How do you cover a surface where greasy patches and charged groups lie side by side? That is the problem posed by our target, the holo-[acyl-carrier-protein] synthase of Mycobacteriaceae. Aromatic rings sit among arginines and acidic side chains, and a binder has to bury nonpolar surface without stranding a charge away from water.

Here is the target: MTDRIRVGCDLVELDQVAASIATFGDRYLQRVFTPAELDECAGSVARLAARFAAKEAVIKAFAAPEAHFSLRDIEICSTGSAPTLQLFGVTAERARQQGWTRTEVSLSHADCHAMAVVVVTCADTAS

And here is our starting minibinder, 94 residues long: SDDDEIDDELIKKYLLKAVKALKKGKPGSFDVNGLLDVFITFSKKTGLLSIHIIYDPSVSEKKLKRKSKLIVKFLKKELKGLMTKVKVNIYISN

Predicted structure:
Amino acid sequence: MTDRIRVGCDLVELDQVAASIATFGDRYLQRVFTPAELDECAGSVARLAARFAAKEAVIKAFAAPEAHFSLRDIEICSTGSAPTLQLFGVTAERARQQGWTRTEVSLSHADCHAMAVVVVTCADTAS
Amino acid sequence: SDDDEIDDELIKKYLLKAVKALKKGKPGSFDVNGLLDVFITFSKKTGLLSIHIIYDPSVSEKKLKRKSKLIVKFLKKELKGLMTKVKVNIYISN
Repeated sequence: MTDRIRVGCDLVELDQVAASIATFGDRYLQRVFTPAELDECAGSVARLAARFAAKEAVIKAFAAPEAHFSLRDIEICSTGSAPTLQLFGVTAERARQQGWTRTEVSLSHADCHAMAVVVVTCADTAS
Repeated sequence: SDDDEIDDELIKKYLLKAVKALKKGKPGSFDVNGLLDVFITFSKKTGLLSIHIIYDPSVSEKKLKRKSKLIVKFLKKELKGLMTKVKVNIYISN
């Protein structure tokens, strides 16, 4: 039995997220982010953009182009200096079916962009 | 089916209004029966046209794909001049 690695990465322009927040406010925020994420980010555009990038990075790591994902099923939580990832609902079940045993996430942002990298360890579930 | 809750003709009506607002420099947004939200913004600062198409989790994958194709096709037609001159990001989720 051999572990496999899945990787997803996403880069998001801060102005994209800033414009959506400024224009649509809570309607946009509540459709994209969980209450815990909104509380933790405390209105920081850079922190919110990084979490959006992390959600997109998780989706890419599934490598399932025919599947759809709820962004609120993918929650980024910062406890101390290292962010963690929690999956819910159908998304969590898909991760289990693919053999996801560990996830690691790293976030970064600069003047114009935020990015996230997600690395997943998968157990071999067949053969 | 013309009897589904995310009606194609209603989407086209709202898209036309959103496009008119965008041509006047205002953001375009609408929702359909709480099952579909569309957010369209343009940043003059970055030249980025951002389109977020967000479905309620109850909407099936088949319906999501079909309605999204309708929305994107309509926007490409009505914003043809703008979309060829700016960076466009389209996000589709539920």

Every structure and outcome that follows is a computed prediction, untested by experiment. Each mutant is built on the best design so far and compared with it.

## Ile92 to Val

We begin on the binder's fourth strand, where Ile92 has no consistent contact with the target. Introduced into the binder, Ile92 to Val gives a predicted affinity that is greatly improved, and we carry it forward.

Val92 lies against the target's Phe69 and Ser70, with a backbone-to-backbone hydrogen bond to Phe69. The whole binder shifts, giving up backbone bonds to target Arg31 while its Thr41 gains a hydrogen bond to target Gln16. The smaller side chain may let the strand settle alongside the target's loop.

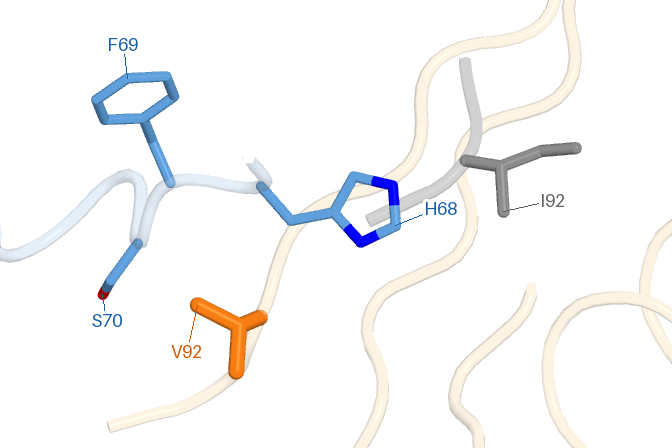
Ile92 to Val near target His68, Phe69 and Ser70, with the old binder laid onto the new pose, the old side chain gray, the new one orange and target residues blue. Throughout, dashed lines are the polar contacts of just the one model drawn; some don't hold up in repeat predictions, and the text doesn't count them.

## Tyr91 to Met

Next door, binder Tyr91 hydrogen-bonds to the target's Glu56 and rests against its Ile59 and Leu71. Predicted affinity after Tyr91 to Met: sharply reduced.

This mutant cannot be placed on the target with confidence. Methionine is hydrophobic, but it presumably cannot replace a rigid ring tipped with a hydroxyl. Tyrosine stays.

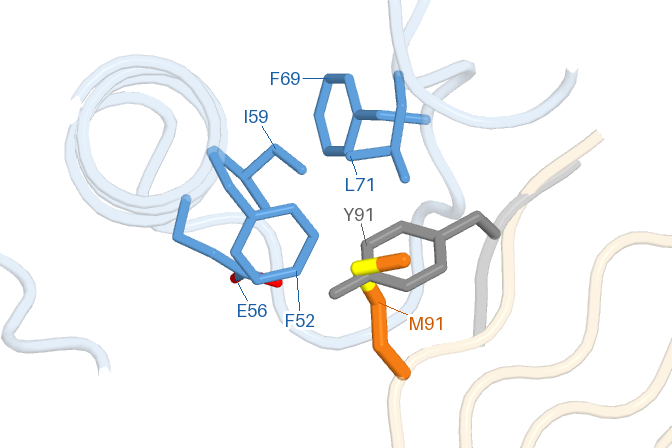
Tyr91 to Met, laid onto the earlier pose, near target Glu56, Ile59 and Leu71.

## Val92 to Tyr

Now back to binder Val92, beside the target's Phe69 and Ser70. Here's the takeaway for Val92 to Tyr: modelled binding deteriorates badly.

The backbone bond to Phe69 survives, but the ring leans on target His68, and the close fit against Phe69 and Ser70 is gone. Since valine beats both isoleucine and tyrosine, this spot seems to suit a compact side chain.

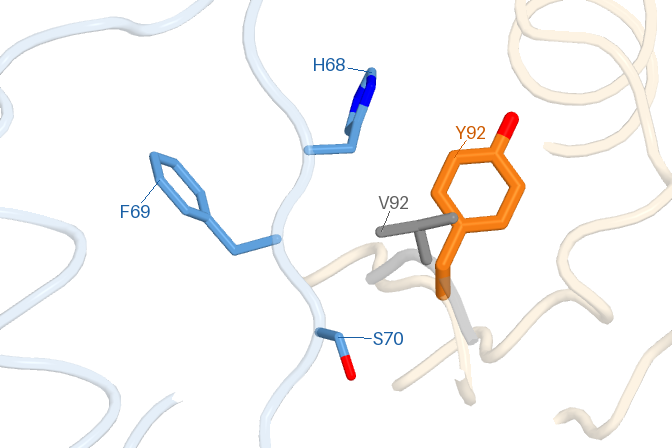
Val92 to Tyr, with target His68, Phe69 and Ser70.

## Ser50 to Ala

Ser50, on the binder's third strand, only grazes the target's Gln16. Our verdict on Ser50 to Ala: it seems to hurt predicted binding severely.

No reliable binding arrangement emerges. The hydroxyl may matter, but so faint a contact doesn't explain so large a loss.

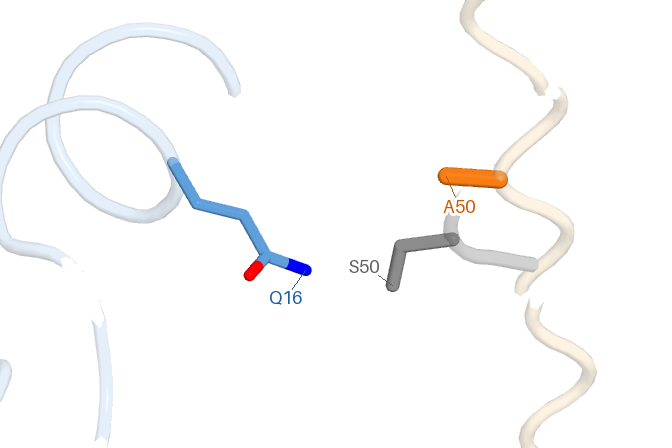
Ser50 to Ala, beside target Gln16.

## Lys87 to Val

On the binder's fourth strand, Lys87 forms a salt bridge with the target's Asp10. The Lys87 to Val mutant is predicted to bind far less avidly than the best design so far.

Valine finds no lasting partner, and binder Thr41 loses its snug contact with target Gln16. Valine generally suits strands, but reaching Asp10 probably takes lysine's length and positive charge.

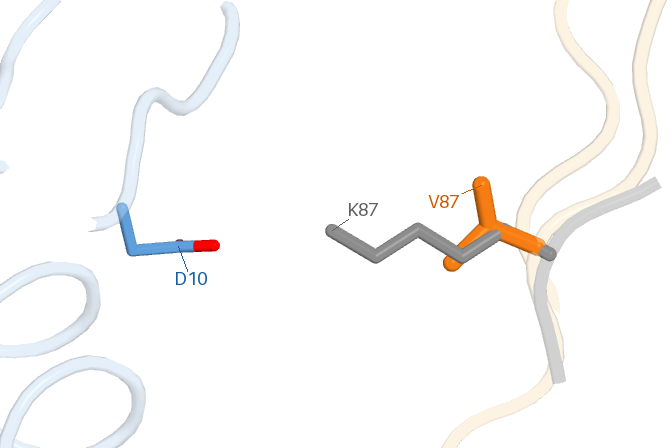
Lys87 to Val, beside target Asp10.

## Ser29 to Ala

Ser29, on the binder's first strand, touches the target's Phe24 and hydrogen-bonds to its Arg27. We are evaluating Ser29 to Ala, and the computed result is a much looser binder than the best design so far.

Its position on the target becomes uncertain. It is tempting to blame the missing hydroxyl, but without a trustworthy structure we cannot establish the cause.

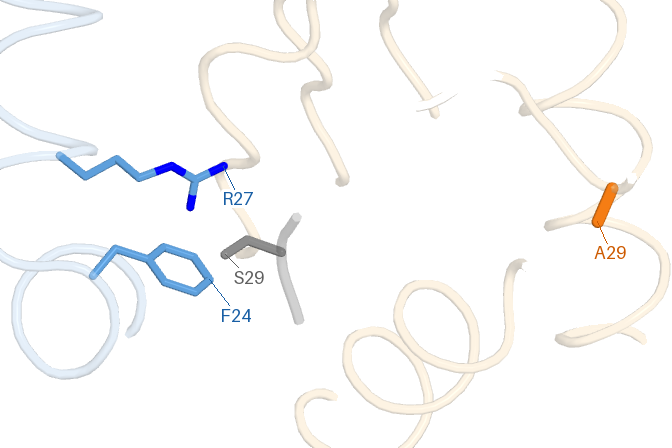
Ser29 to Ala, laid onto the earlier pose, with target Phe24 and Arg27.

## Ile54 to Phe

Ile54, on the binder's third strand, rests against the target's Arg31. Introducing Ile54 to Phe improves the predicted affinity, so this substitution joins Val92.

The ring keeps the Arg31 contact and also reaches target Leu71. Binder Phe39 now meets Arg31 too, although binder Tyr55 loses a hydrogen bond to target His68. The likely benefit is that a larger side chain spans the gap between the arginine and the leucine, burying more nonpolar surface.

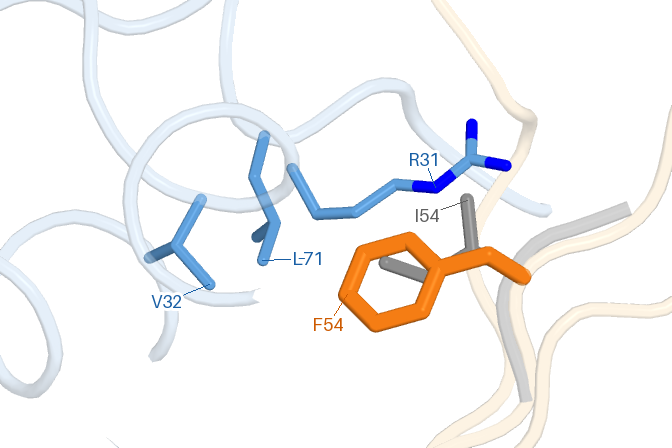
Ile54 to Phe, with target Arg31, Val32 and Leu71.

## Phe39 to Asp

From the binder's second strand, Phe39 nestles among the target's Phe24, Arg27, Tyr28 and Arg31. Expected affinity after Phe39 to Asp: greatly reduced.

You might imagine aspartate pairing with those arginines. Instead it hydrogen-bonds to target Ser20 and keeps only Phe24 of its old neighbors. Nearby contacts rearrange, and even a new salt bridge from binder Asp31 to target Arg27 doesn't compensate. This patch apparently wants a ring against its aromatic groups and arginine stems.

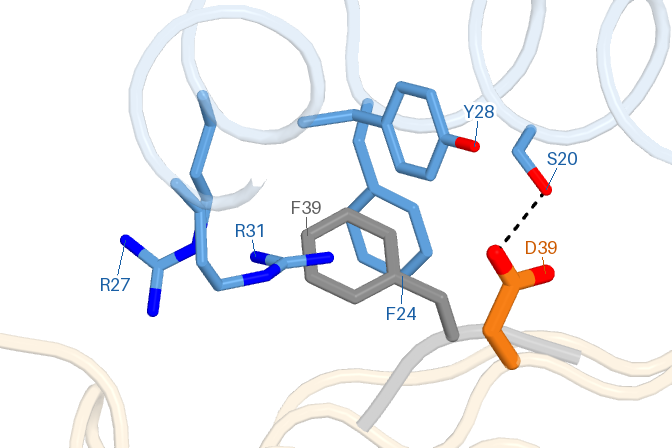
Phe39 to Asp, with target Ser20, Phe24, Arg27, Tyr28 and Arg31.

## Ser29 to Arg

We return to binder Ser29, still touching target Phe24 and bonded to target Arg27. The takeaway for Ser29 to Arg is that predicted binding holds about steady, and we keep serine.

Arginine lies along both target residues, but brings its positive charge close to Arg27, which loses its salt bridge with binder Asp37. Added contact may offset poorer electrostatics. Notice that the serine hydroxyl is dispensable here.

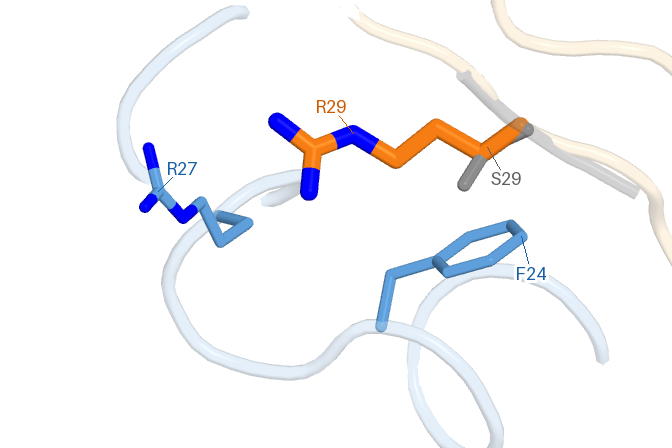
Ser29 to Arg, with target Phe24 and Arg27.

## Ser93 to Thr

Ser93, in the binder's tail, just brushes the target's Arg31. Ser93 to Thr seems to matter little for modelled binding.

Threonine makes fuller contact with Arg31, and binder Ser50 gains a hydrogen bond to target Gln16. These additions are apparently too modest to count, and the substitution is left behind.

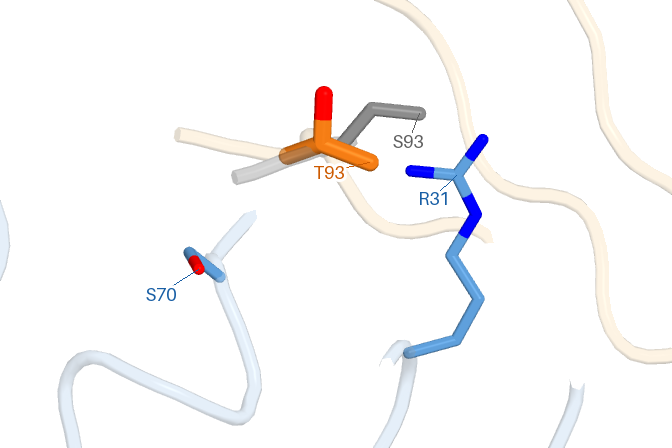
Ser93 to Thr, with target Arg31 and Ser70.

## Pro27 to Ser

In a binder loop, Pro27 sits against Ala19, Thr23 and Phe24 of a target helix. The Pro27 to Ser mutant is expected to bind about as well as the best design so far.

Serine retains Thr23 and Phe24. Binder Thr41 trades close contact with target Gln16 for Phe24, and binder Lys87 loses its bridge to target Asp10. That loss passes without an evident penalty, so the bridge alone may not explain why Lys87 to Val fares so poorly. We keep proline, though the position seems tolerant.

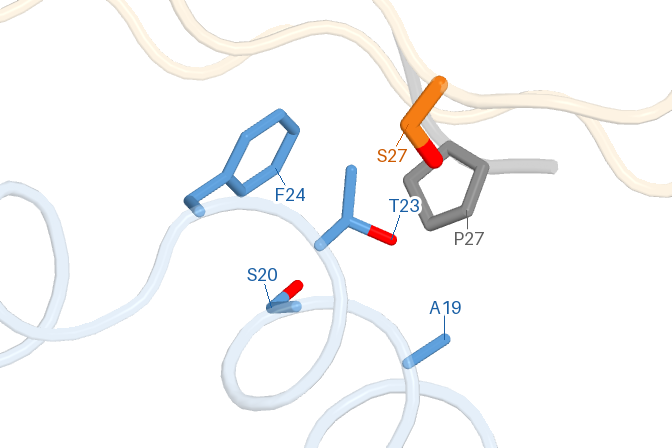
Pro27 to Ser, with target Ala19, Ser20, Thr23 and Phe24.

## Phe42 to Leu and His52 to Asn

Here two substitutions arrive together. Phe42, on the binder's second strand, hardly reaches target Gln16, while His52, on the third, contacts target Phe52. We evaluate Phe42 to Leu with His52 to Asn, and the prediction is a tighter binder than the best design so far. Both are carried forward.

Leu42 and Asn52 only skim those same partners. The gains appear elsewhere: binder Ser43 hydrogen-bonds to target Glu13 and touches target Gln16, which also bonds to binder Ser50. Smaller side chains may let the sheet seat better, but we cannot credit either substitution alone.

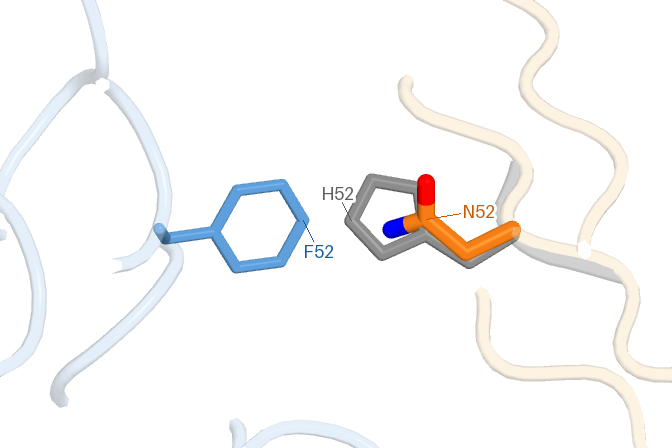
His52 to Asn, beside target Phe52.

## Phe54 to Leu

Binder Phe54 currently spans the target's Arg31 and Leu71. Once introduced, Phe54 to Leu compromises the predicted affinity.

Leucine holds Arg31 but misses Leu71, and target His68 swaps a hydrogen bond with the backbone of binder Ile90 for one with binder Tyr55. Isoleucine also misses Leu71, which supports the idea that the ring's reach is what matters. Phenylalanine stays.

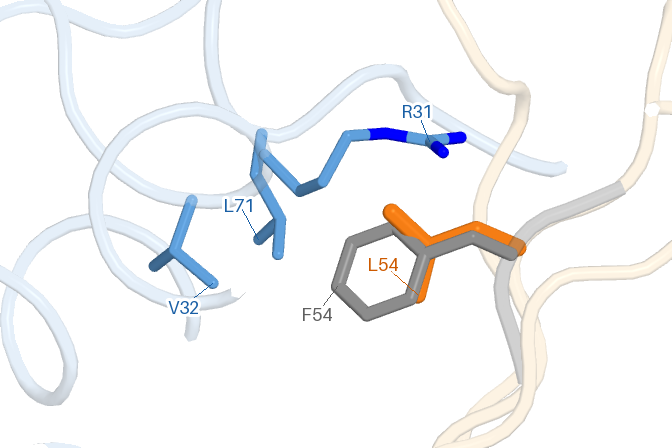
Phe54 to Leu, with target Arg31, Val32 and Leu71.

## Ser29 to Gly

Now we remove the side chain of binder Ser29, the neighbor of target Phe24 and hydrogen-bond partner of target Arg27. Computed affinity after Ser29 to Gly: improved, and we adopt it.

Glycine scarcely meets Phe24, but the backbone of binder Phe30 now bonds to Arg27. Farther off, binder Thr46 loses some contact with target Glu13. Perhaps glycine's flexibility lets the backbone take over from the hydroxyl, whereas alanine offers neither that freedom nor arginine's extra contact. That remains a guess, especially as these mutants have different backgrounds.

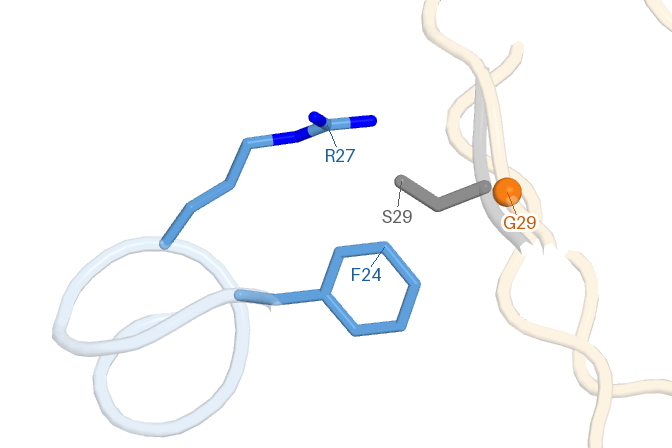
Ser29 to Gly, with target Phe24 and Arg27.

## Asp37 to Trp

Asp37, on the binder's second strand, forms salt bridges with the target's Arg27 and Arg31. Here's the takeaway for Asp37 to Trp: predicted binding is roughly unchanged, so aspartate remains.

Tryptophan lies against Arg31. Arg27 loses its bond to the binder's Phe30 backbone but pairs with binder Asp31, while binder Thr46 and Leu48 close in on target Glu13. These new contacts plausibly make up for the lost bridges.

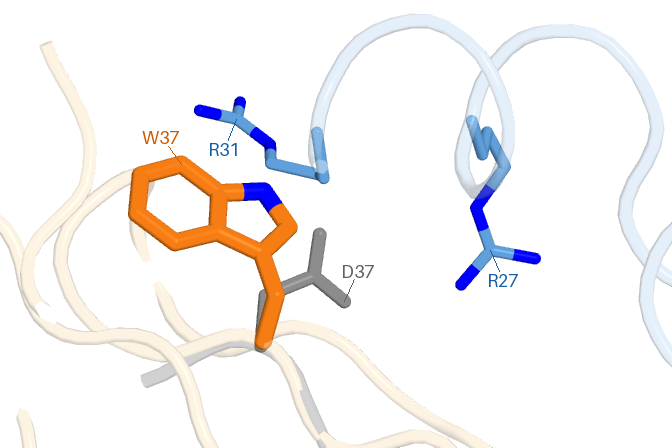
Asp37 to Trp, with target Arg27 and Arg31.

## Phe39 to Asp, in a new background

With Gly29, Leu42 and Asn52 in the binder, its Phe39 still sits among target Phe24, Arg27, Tyr28 and Arg31. In this setting, Phe39 to Asp seems to hurt predicted binding severely.

This time there is no dependable placement at all. A large loss in both backgrounds suggests that a small, charged group cannot stand in for this ring.

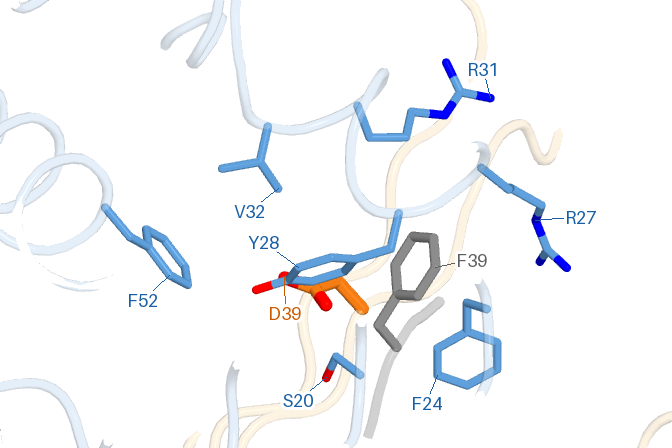
Phe39 to Asp, laid onto the earlier pose, near target Phe24, Arg27, Tyr28 and Arg31.

## What the target wants

The best design overall combines Ser29 to Gly, Phe42 to Leu, His52 to Asn, Ile54 to Phe and Ile92 to Val. Its interface is modelled with confidence, and it is predicted to bind far better than the start.

Here is its sequence: SDDDEIDDELIKKYLLKAVKALKKGKPGGFDVNGLLDVFITLSKKTGLLSINIFYDPSVSEKKLKRKSKLIVKFLKKELKGLMTKVKVNIYVSN

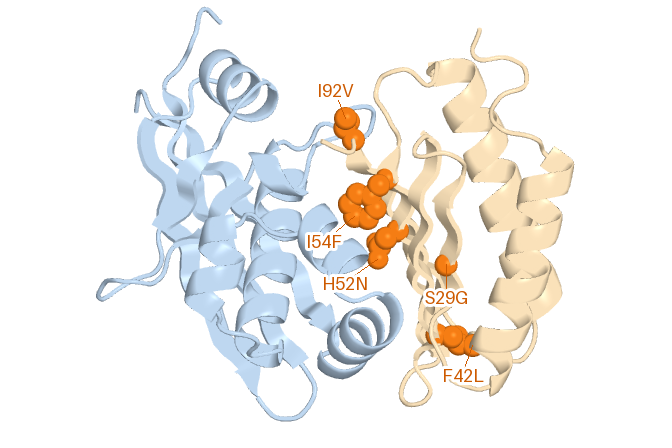
The final complex, with the target pale blue, the binder pale orange and side chains that differ from the start as orange spheres.

The predictions favor a binder anchored by aromatic rings: Phe39 in the target's patch of Phe24, Arg27, Tyr28 and Arg31, Phe54 between target Arg31 and Leu71, and Tyr91 against target Ile59 and Leu71 while bonding to Glu56. They also favor a compact valine at binder position 92, where the backbone pairs with target Phe69.

Around those anchors, they favor keeping the binder's Lys87 near target Asp10 and its Ser50 near target Gln16, along with Gly29 and the pair of Leu42 and Asn52. Binder positions 27, 37 and 93 tolerate the alternatives tried. What to avoid, according to these predictions, is aspartate at binder position 39, methionine at 91, an aliphatic side chain at 54, extra bulk at 92, valine at 87, and alanine at 29 or 50.